Antibody Fv design against a Streptomyces cupin domain-containing protein

The starting design is an antibody Fv that sits on its target, a cupin domain-containing protein from an unclassified Streptomyces, mainly through a long, hydrophobic CDR-H3, with support from CDR-H2, CDR-L1 and CDR-L3.

Target sequence: MAGLVRKNFDSADETRPFRDGTGRLDLLMTNGGPVGRAVFEPGWHWTEHVGPLVGTDRCTAAHTAYMVSGRMKIVMDDGESTEYAAGDFMEVAPGHDAWVVGDEACVVLDWTGFGDYAKPRSG

Starting design: VH: QVHLVQSGAEVKEPGSSVTVSCKASGGTSGISFYSWVRQAPGQGLEWMGGILTKFGTATSAQRFQGRVTFTADESTTTVYMDLSSLRSDDTAVYYCAREDFDLWIGVLVPPEPGLRSWGQGTLVTVSS VL: EIVMTQSPATLSLSSGERATLSCRASRSVSIFLAWYQQKPGQAPRLLIYDASKRATGFSARFAGSGSGTEFTLTISSLQSEDSAIYYCQQDNTLGQYTFGQGTKVEIK

Modelled complex:
């Protein structure tokens, strides 16, 4: 058991490339669960690359993430939209579309699987 | 280890339909893509299409569009291929094969790519 | 549709020789290429995924390489149990897979 963990996404525990060459997911396995760095290449668009596979035209997942670099436009079902850029913290409700803006990859850190270690334990 | 067991061999008349089942056991159920691949006698492998479980999204190769249907029964961990308007050149061994996915940040990514589990195959013979 | 073309159709070699099998895609599939081994009367068995990663249960004698449109499977020091038909398959886009026509490897 290690009381200190030091890892780097540049030598990730796992790397899972996206099909169609649209990005990749780098995973670090930590004591508290997996932490991801997602790289979305220019041209990535949720309704183009994911929607047809899951049979919807909107992403139905919630996201909590940190934008490391690049830009991503997110549009909600009701037309609300914003563009996230480097340094932004992201909370995104279900019912959205998303795409990379510009010619640079969008790099996002995600802790979706991490939350339970920080919560009070229930009996 | 995932185990895929297919339904038994069938002899069919031209113009009829066939349903081949593929039941999964073992492994962790979640998001899986089941491919159907056929092989005519002495011929190579031909991908026909498949279905993504959990979401029910089916895709078929263009040459089979309009004749093939893929369905899944999550309660029994069984997938089905229905092929209609059978012709003599549909005589083949039909395989199911499975690939698993994780959904991460709204994107499907396989932890271990490739069709890793294969059924034993089902011979469908279309007589004249 | 992405067409996968394998060569040669048949490769007859002696035990201990090195086999080289080629697979070409009609357009780029990046690294998303798998190889399968099929012996008579059996279902295909995954051998290589992501162009170069070997599946569990296969000897280090099997090596995959390539990216984009050109891929190679190499079998060093052929053994009698390697006699089979080998298929390449692209999985660049989920639900739009294609197989090559196969290369038969014969020993002796």
């Amino acid at each position: 058991m290690a009381g200190l963990v030091r890892k780097n996404f540049d030598s990730a525990d796992e790397t899972r490339p996206f099909r169609d060459g649209t990005g990749r997911l780098d995973l670090l396995m930590t004591n508290g669960g997996p932490v991801g760095r997602a790289v979305f290449e220019p041209g990535w668009h949720w309704t183009e690359h994911v929607g047809p596979l899951v049979g919807t035209d909107r992403c139905t997942a919630a996201h909590t993430a940190y934008m490391v670099s690049g830009r991503m436009k997110i549009v909600m079902d009701d037309g609300e939209s914003t563009e996230y850029a480097a340094g932004d913290f992201m909370e995104v409700a279900p019912g959205h579309d998303a795409w990379v803006v510009g010619d640079e990859a969008c790099v996002v850190l995600d802790w979706t699987g991490f939350g339970d270690y920080a919560k009070p334990r229930s009996g | 280890q995932v185990h895929l067991v297919q339904s038994g061999a069938e002899v069919k008349e031209p113009g009829s339909s066939v349903t081949v089942s593929c039941k999964a056991s073992g492994g962790t159920s979640g998001i899986s893509f089941y491919s159907w691949v056929r092989q005519a006698p002495g011929q190579g492998l031909e991908w026909m299409g498949g279905i993504l479980t959990k979401f029910g999204t089916a895709t078929s190769a263009q040459r089979f569009q309009g004749r093939v249907t893929f369905t899944a029964d999550e309660s029994t961990t069984t997938v089905y291929m229905d092929l209609s308007s059978l012709r003599s050149d549909d005589t083949a061994v039909y395989y199911c094969a499975r690939e698993d996915f994780d959904l991460w940040i709204g994107v499907l990514v396989p932890p271990e790519p490739g069709l890793r589990s294969w059924g034993q195959g089902t011979l469908v013979t279309v007589s004249s | 549709e992405i067409v996968m073309t394998q060569s040669p159709a048949t490769l007859s070699l002696s035990s201990g020789e090195r086999a080289t099998l080629s697979c070409r895609a009609s357009r780029s599939v990046s690294i998303f290429l798998a190889w399968y081994q099929q012996k008579p009367g059996q279902a295909p068995r995954l051998l290589i995924y992501d162009a170069s990663k070997r599946a569990t249960g296969f000897s280090a004698r099997f090596a995959g390489s390539g990216s984009g449109t050109e891929f190679t499977l190499t079998i060093s020091s052929l053994q009698s149990e390697d006699s089979a038909i080998y298929y390449c398959q692209q999985d660049n886009t989920l639900g739009q897979y294609t197989f090559g026509q196969g290369t038969k490897v014969e020993i002796k």

Residues are numbered sequentially along each chain. Binder residues are marked VH or VL. In CDR-H3, VH W104, I105, V107 and V109 cover a target surface that includes F18, L25, L27 and D110, while VH D102 pairs with target R16. VL meets the target loop carrying R19 and D20, and CDR-H2 rests against the helical target residues L53 and V54. All structures and effects described here come from computational prediction, not from measurement.

The first variant is VH P110R+P113W, which replaces two CDR-H3 prolines: P110 grazes target R16 and R19, and P113 grazes target R19. The result is a large predicted loss, and the starting design remains the running best. The variant cannot be placed on the target with confidence. Since the prolines contribute so little contact, one or both may serve to shape the loop, though an arginine near two target arginines could also be unwelcome.

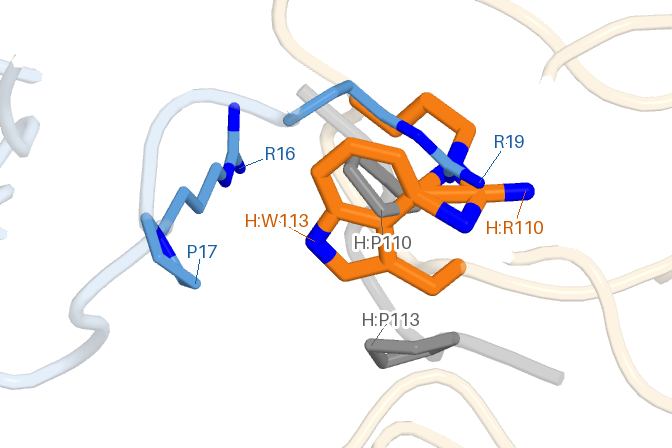
VH P110R+P113W beside target R16, P17 and R19, with old side chains in gray, new ones in orange and target residues in blue. Each close-up shows one of several predicted models, with close polar atoms joined by dashes; the text counts only contacts that most of the models share.

VL N92Q lengthens a CDR-L3 residue that hydrogen bonds to target D20 through both backbone and side chain. It is predicted to destabilize the complex greatly and is dropped. No reliable pose emerges. Glutamine keeps the amide but carries it one carbon farther out, which suggests that the geometry around target D20 is demanding.

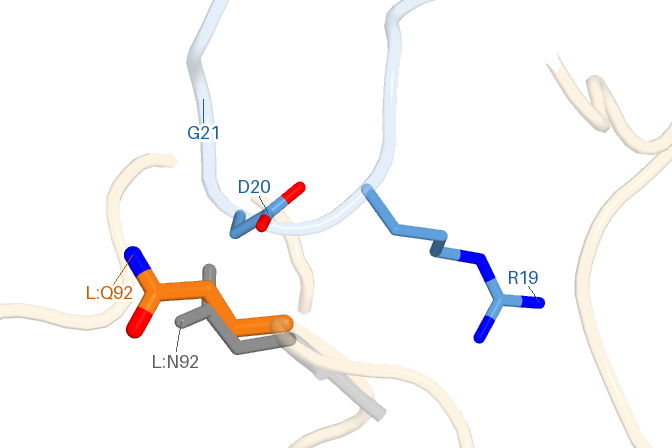
VL N92Q with target R19, D20 and G21.

VH W104F+V107F alters the tip of CDR-H3, where W104 lies across target L25, L27, P34 and G36, and V107 touches target F18. The pair is computed to be strongly unfavorable and is not kept. With the pose uncertain, contacts offer no explanation. Crowding near target F18 is possible, but the two mutations cannot be separated.

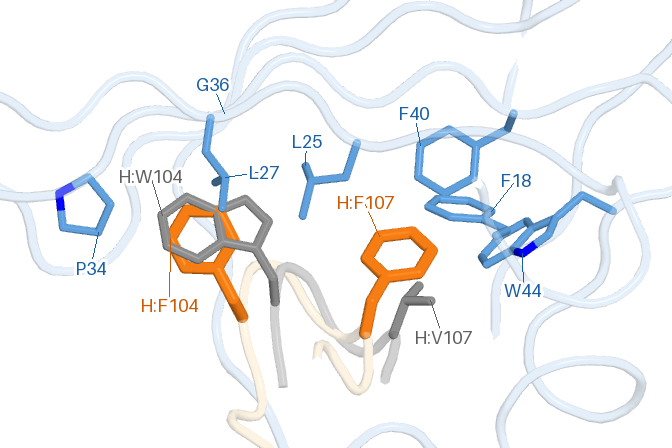
VH W104F+V107F among target residues including F18, L25, L27 and P34.

VH P111L replaces another CDR-H3 proline, one that only brushes target R16. The predicted effect is about neutral, so the running best stands. Leucine makes the same marginal contact, while VH L52 and T57 pick up packing against target L53 and V54, respectively. This proline's rigid ring appears dispensable.

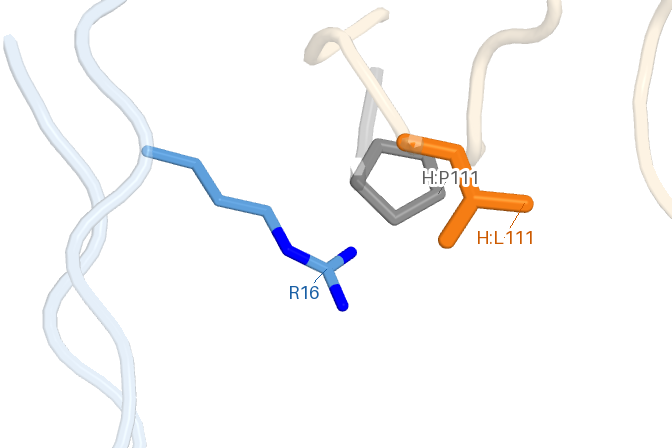
VH P111L next to target R16.

VL F32W enlarges a CDR-L1 ring that rests on target P17 and R19. The variant is predicted to bind more weakly, and phenylalanine stays. Its placement is too uncertain to show new contacts, although the indole may simply be too large for this spot.

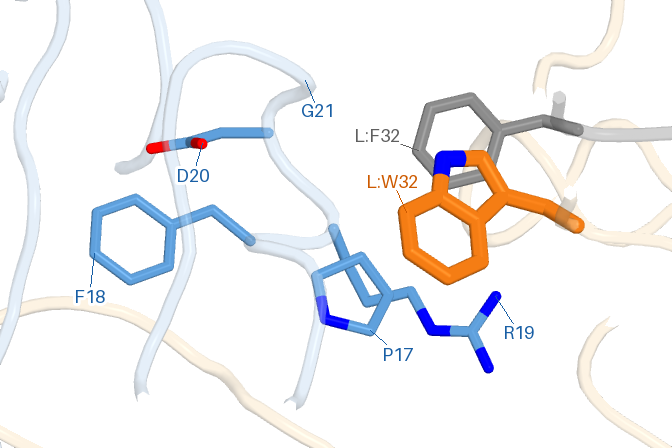
VL F32W beside the target stretch from P17 to G21.

VH I105F+V109L comes together with VL S30Y. Beforehand, VH I105 touches target A38 and D110, VH V109 touches target R16 and F18, and VL S30 has no consistent contact. The combination gives a predicted gain and becomes the running best. VH F105 now reaches target F40, H63, A65 and V108 as well as D110, and VH L109 adds target L25. VL Y30 lies against target D20 and G21 and hydrogen bonds to the D20 backbone. Nearby, VL F32 gains target F18, VL N92 rearranges its hold on target D20, and VL D91 loses its salt bridge to target R19. The larger side chains plausibly fill unused space, but no single one can be credited.

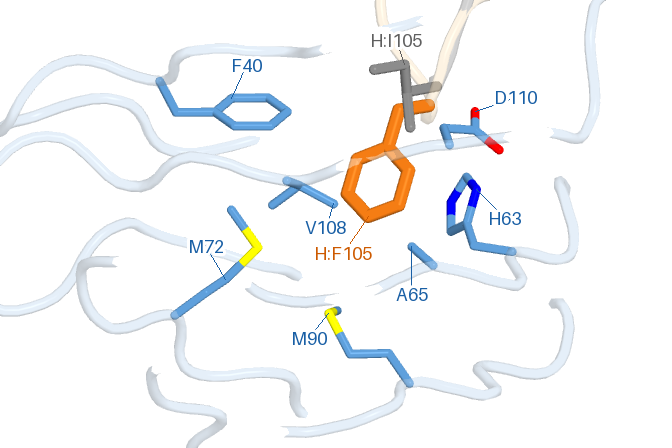
VH I105F among target residues including F40, H63, A65, V108 and D110.

On that background, VH T57N+W104L changes two separate sites. VH T57 touches target L53 and hydrogen bonds to the backbone of target L53 and G55, while VH W104 covers target L25, L27 and P34. The pair is predicted to stabilize the complex, and both mutations are carried forward. VH N57 bonds to the backbone of target P52 and L53 and lies along L53, V54 and G55. VH L104 meets target R16 and L25. VH F33, L52 and F101 also gather on target L53, while VH F105 gives up target F40 and V108. An amide suits exposed backbone at the end of a helix, and a smaller loop tip may let the Fv settle closer. Either could account for the gain.

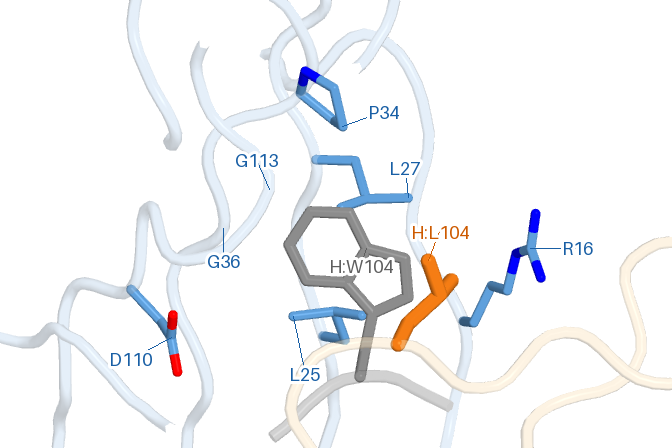
VH W104L with target residues including R16, L25, L27 and P34.

VH F33R+F55D puts charges in place of rings that touch target L53 and V54, respectively. The predicted effect is strongly negative, and the running best is unchanged. VH R33 hardly reaches target L53, and VH D55 sits against target G55. VH N57 loses its bond to the target L53 backbone, and VH F101 loses contact with that leucine. The likely cause is that charged groups make poor cover for this nonpolar patch, though each mutation's share is unknown.

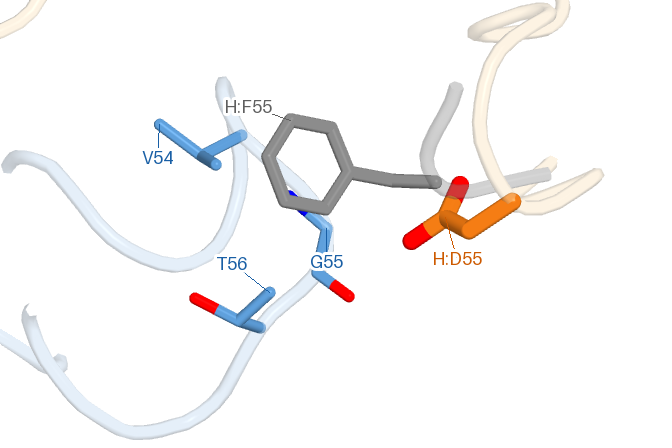
VH F55D near target V54, G55 and T56, with the old binder laid onto the new pose.

VH T28S+S29F+L104P changes two CDR-H1 residues that have no lasting target contact, along with the leucine touching target R16 and L25. It brings a predicted loss and is set aside. The CDR-H1 positions still make no steady contact, and VH P104 retains only target L25. VH F33 and F101 leave target L53, and VH L109 loses a backbone hydrogen bond to target R16. Proline may distort the CDR-H3 tip, but an indirect effect from CDR-H1 cannot be excluded.

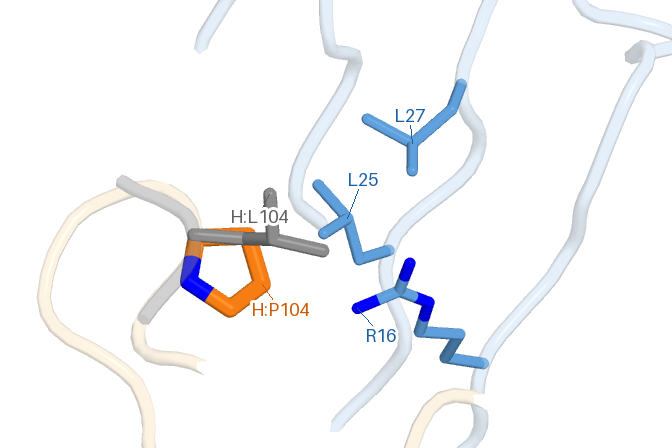
VH L104P beside target R16, L25 and L27.

VH L103F places a ring at a CDR-H3 position with no stable target contact. It is computed to be favorable and joins the running best. VH F103 reaches target A61, and VH F105 gains target V35. In exchange, VH L104 leaves target R16 and L25, and VH L109 loses its backbone bond to target R16. This gain belongs to a single mutation, probably because phenylalanine spans a gap that leucine cannot.

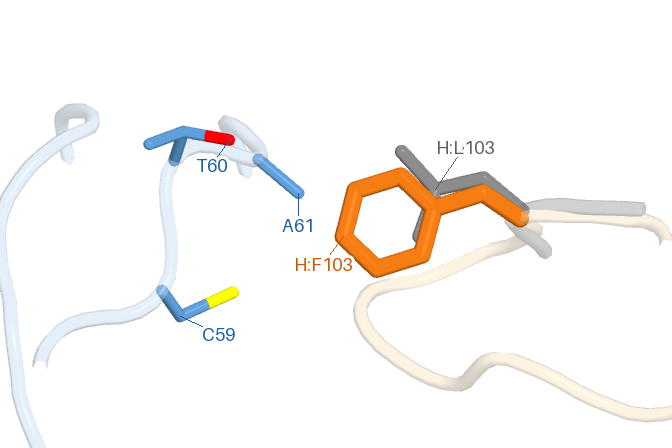
VH L103F with target C59, T60 and A61.

VH L52R+F105I+L108V involves two leucines that touch target L53, plus the ring that now lies among target L25, L27, V35, G36, D110, W111 and T112. The variant is predicted to bind far more weakly and is discarded. It yields no trustworthy pose. A charge beside target L53 and reduced hydrophobic bulk in CDR-H3 are both plausible causes.

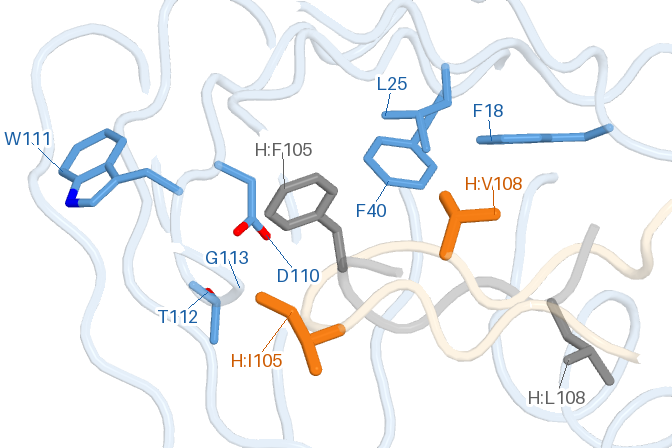
VH F105I+L108V with target residues including F18, L25, D110, W111 and T112.

VL N92D exchanges amide for carboxylate in a residue that packs against target D20 and hydrogen bonds to its backbone and side chain. The predicted effect is negative, so asparagine is retained. VL D92 keeps the packing and the backbone bond, but the side-chain bond gives way to a close approach of negative charges. Repulsion is the likely reason, although VH F33, L52 and F101 also lose target L53.

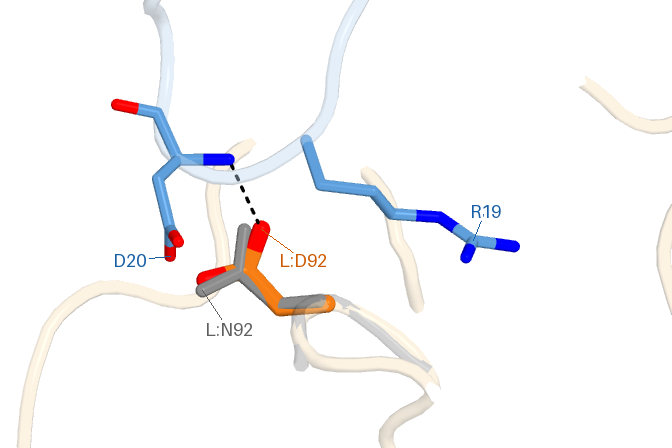
VL N92D next to target R19 and D20.

VH F33V shortens a CDR-H1 side chain that rests on target L53. It is predicted to destabilize the complex and is not adopted. Valine makes no steady contact, and VH L52 and F101 come away from target L53 too. The ring therefore seems to support a cluster of side chains around that leucine.

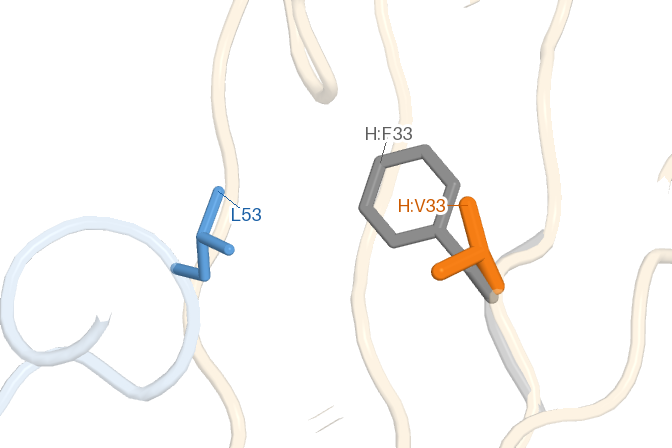
VH F33V beside target L53.

VL I31W enlarges a CDR-L1 residue that only skims target P17. The computed outcome is essentially unchanged, and the running best keeps isoleucine. Tryptophan does pack against target P17, but VL F32 loses target F18 and VH P110 loses target R19. The new and lost contacts may roughly cancel.

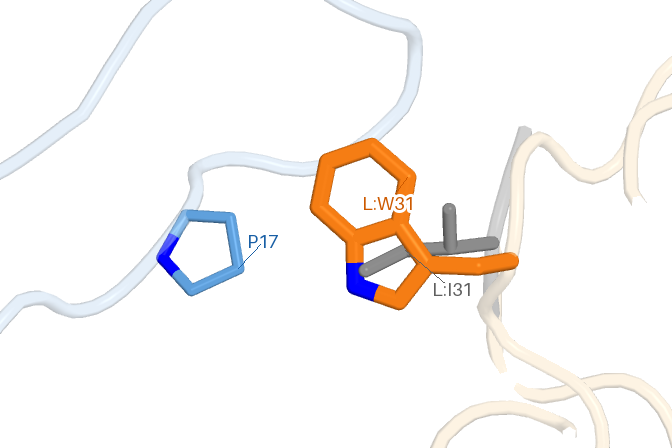
VL I31W with target P17.

VH F105K is paired with VL N92Y. The old ring occupies the surface between target L25 and W111, beside target D110, and the old asparagine hydrogen bonds to target D20. The predicted loss is large, and neither mutation is kept. VH K105 forms a salt bridge with target D110 and bonds to the backbone of target P34 and D110, but it packs only against L25 and D110. VL Y92 touches target R19 and D20 and keeps the bond to the D20 backbone, without the side-chain bond. VL Y30 loses its hold on target D20. The new polar contacts apparently fail to repay what is lost across the two sites.

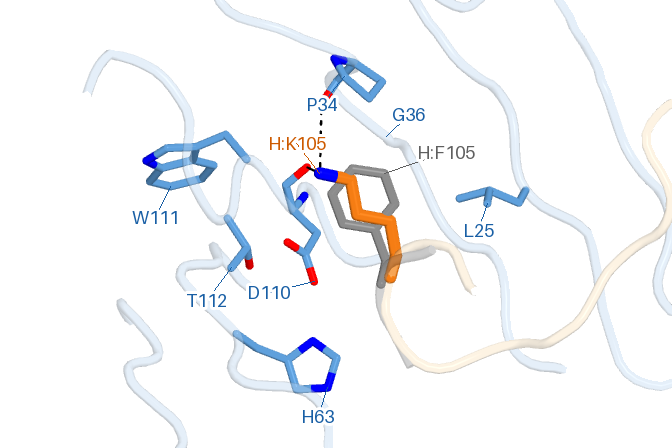
VH F105K among target residues including L25, P34, D110 and W111.

VH D102L removes the carboxylate that forms a salt bridge with target R16. It is computed to be highly unfavorable, and aspartate stays. Leucine finds no consistent partner, and VH F33, L52 and F101 lose target L53. A new backbone bond from VH P110 to target R16 does not compensate. The salt bridge probably helps position CDR-H3 in addition to supplying attraction.

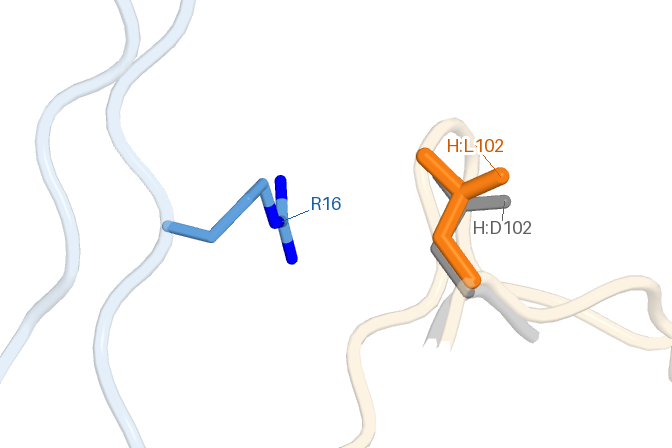
VH D102L next to target R16.

The best design overall carries VH T57N+L103F+W104L+I105F+V109L and VL S30Y. It has a confidently modelled interface and is predicted to bind far more tightly than the starting design.

Final design: VH: QVHLVQSGAEVKEPGSSVTVSCKASGGTSGISFYSWVRQAPGQGLEWMGGILTKFGNATSAQRFQGRVTFTADESTTTVYMDLSSLRSDDTAVYYCAREDFDFLFGVLLPPEPGLRSWGQGTLVTVSS VL: EIVMTQSPATLSLSSGERATLSCRASRSVYIFLAWYQQKPGQAPRLLIYDASKRATGFSARFAGSGSGTEFTLTISSLQSEDSAIYYCQQDNTLGQYTFGQGTKVEIK

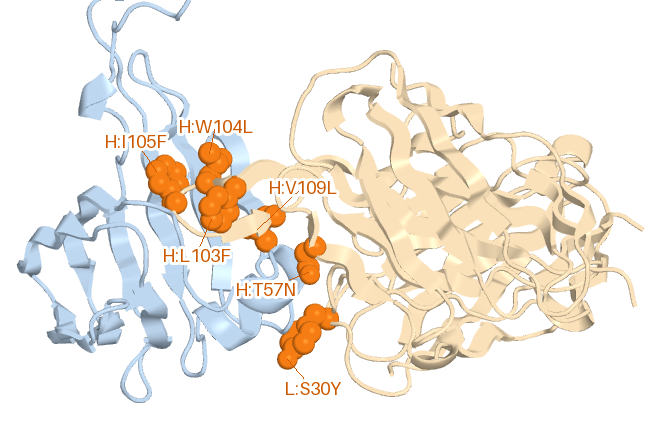
The whole final complex, with the target in pale blue, the binder in pale orange and the side chains that differ from the start as orange spheres.

The predictions favor a hydrophobic CDR-H3 tip with bulk in particular places: VH F103 reaching target A61, VH F105 spread among target L25, L27, V35 and W111, and aliphatic side chains at VH 104, 107 and 109 against target L27, F18 and R16. Of these, only VH F103 has a benefit shown in isolation. At the edge of that patch, they favor an acid at VH 102 to pair with target R16.

Around target L53 and V54, the predictions favor nonpolar cover from VH F33, L52, F55, F101 and L108, with VH N57 bonding to the target backbone. Along target P17 to G21, they favor VL Y30 and F32 for packing, VL D91 opposite target R19, where its salt bridge is present again in the final design, and a short neutral amide at VL 92 facing target D20.

The changes to avoid, on the same predicted evidence, are lengthening or acidifying VL N92, enlarging VL F32 to tryptophan, shrinking VH F33 and making VH D102 nonpolar. Combined variants also argue, less directly, against charges beside target L53 and V54 or at VH 105, against proline at VH 104, and against replacing VH P110 and P113 together.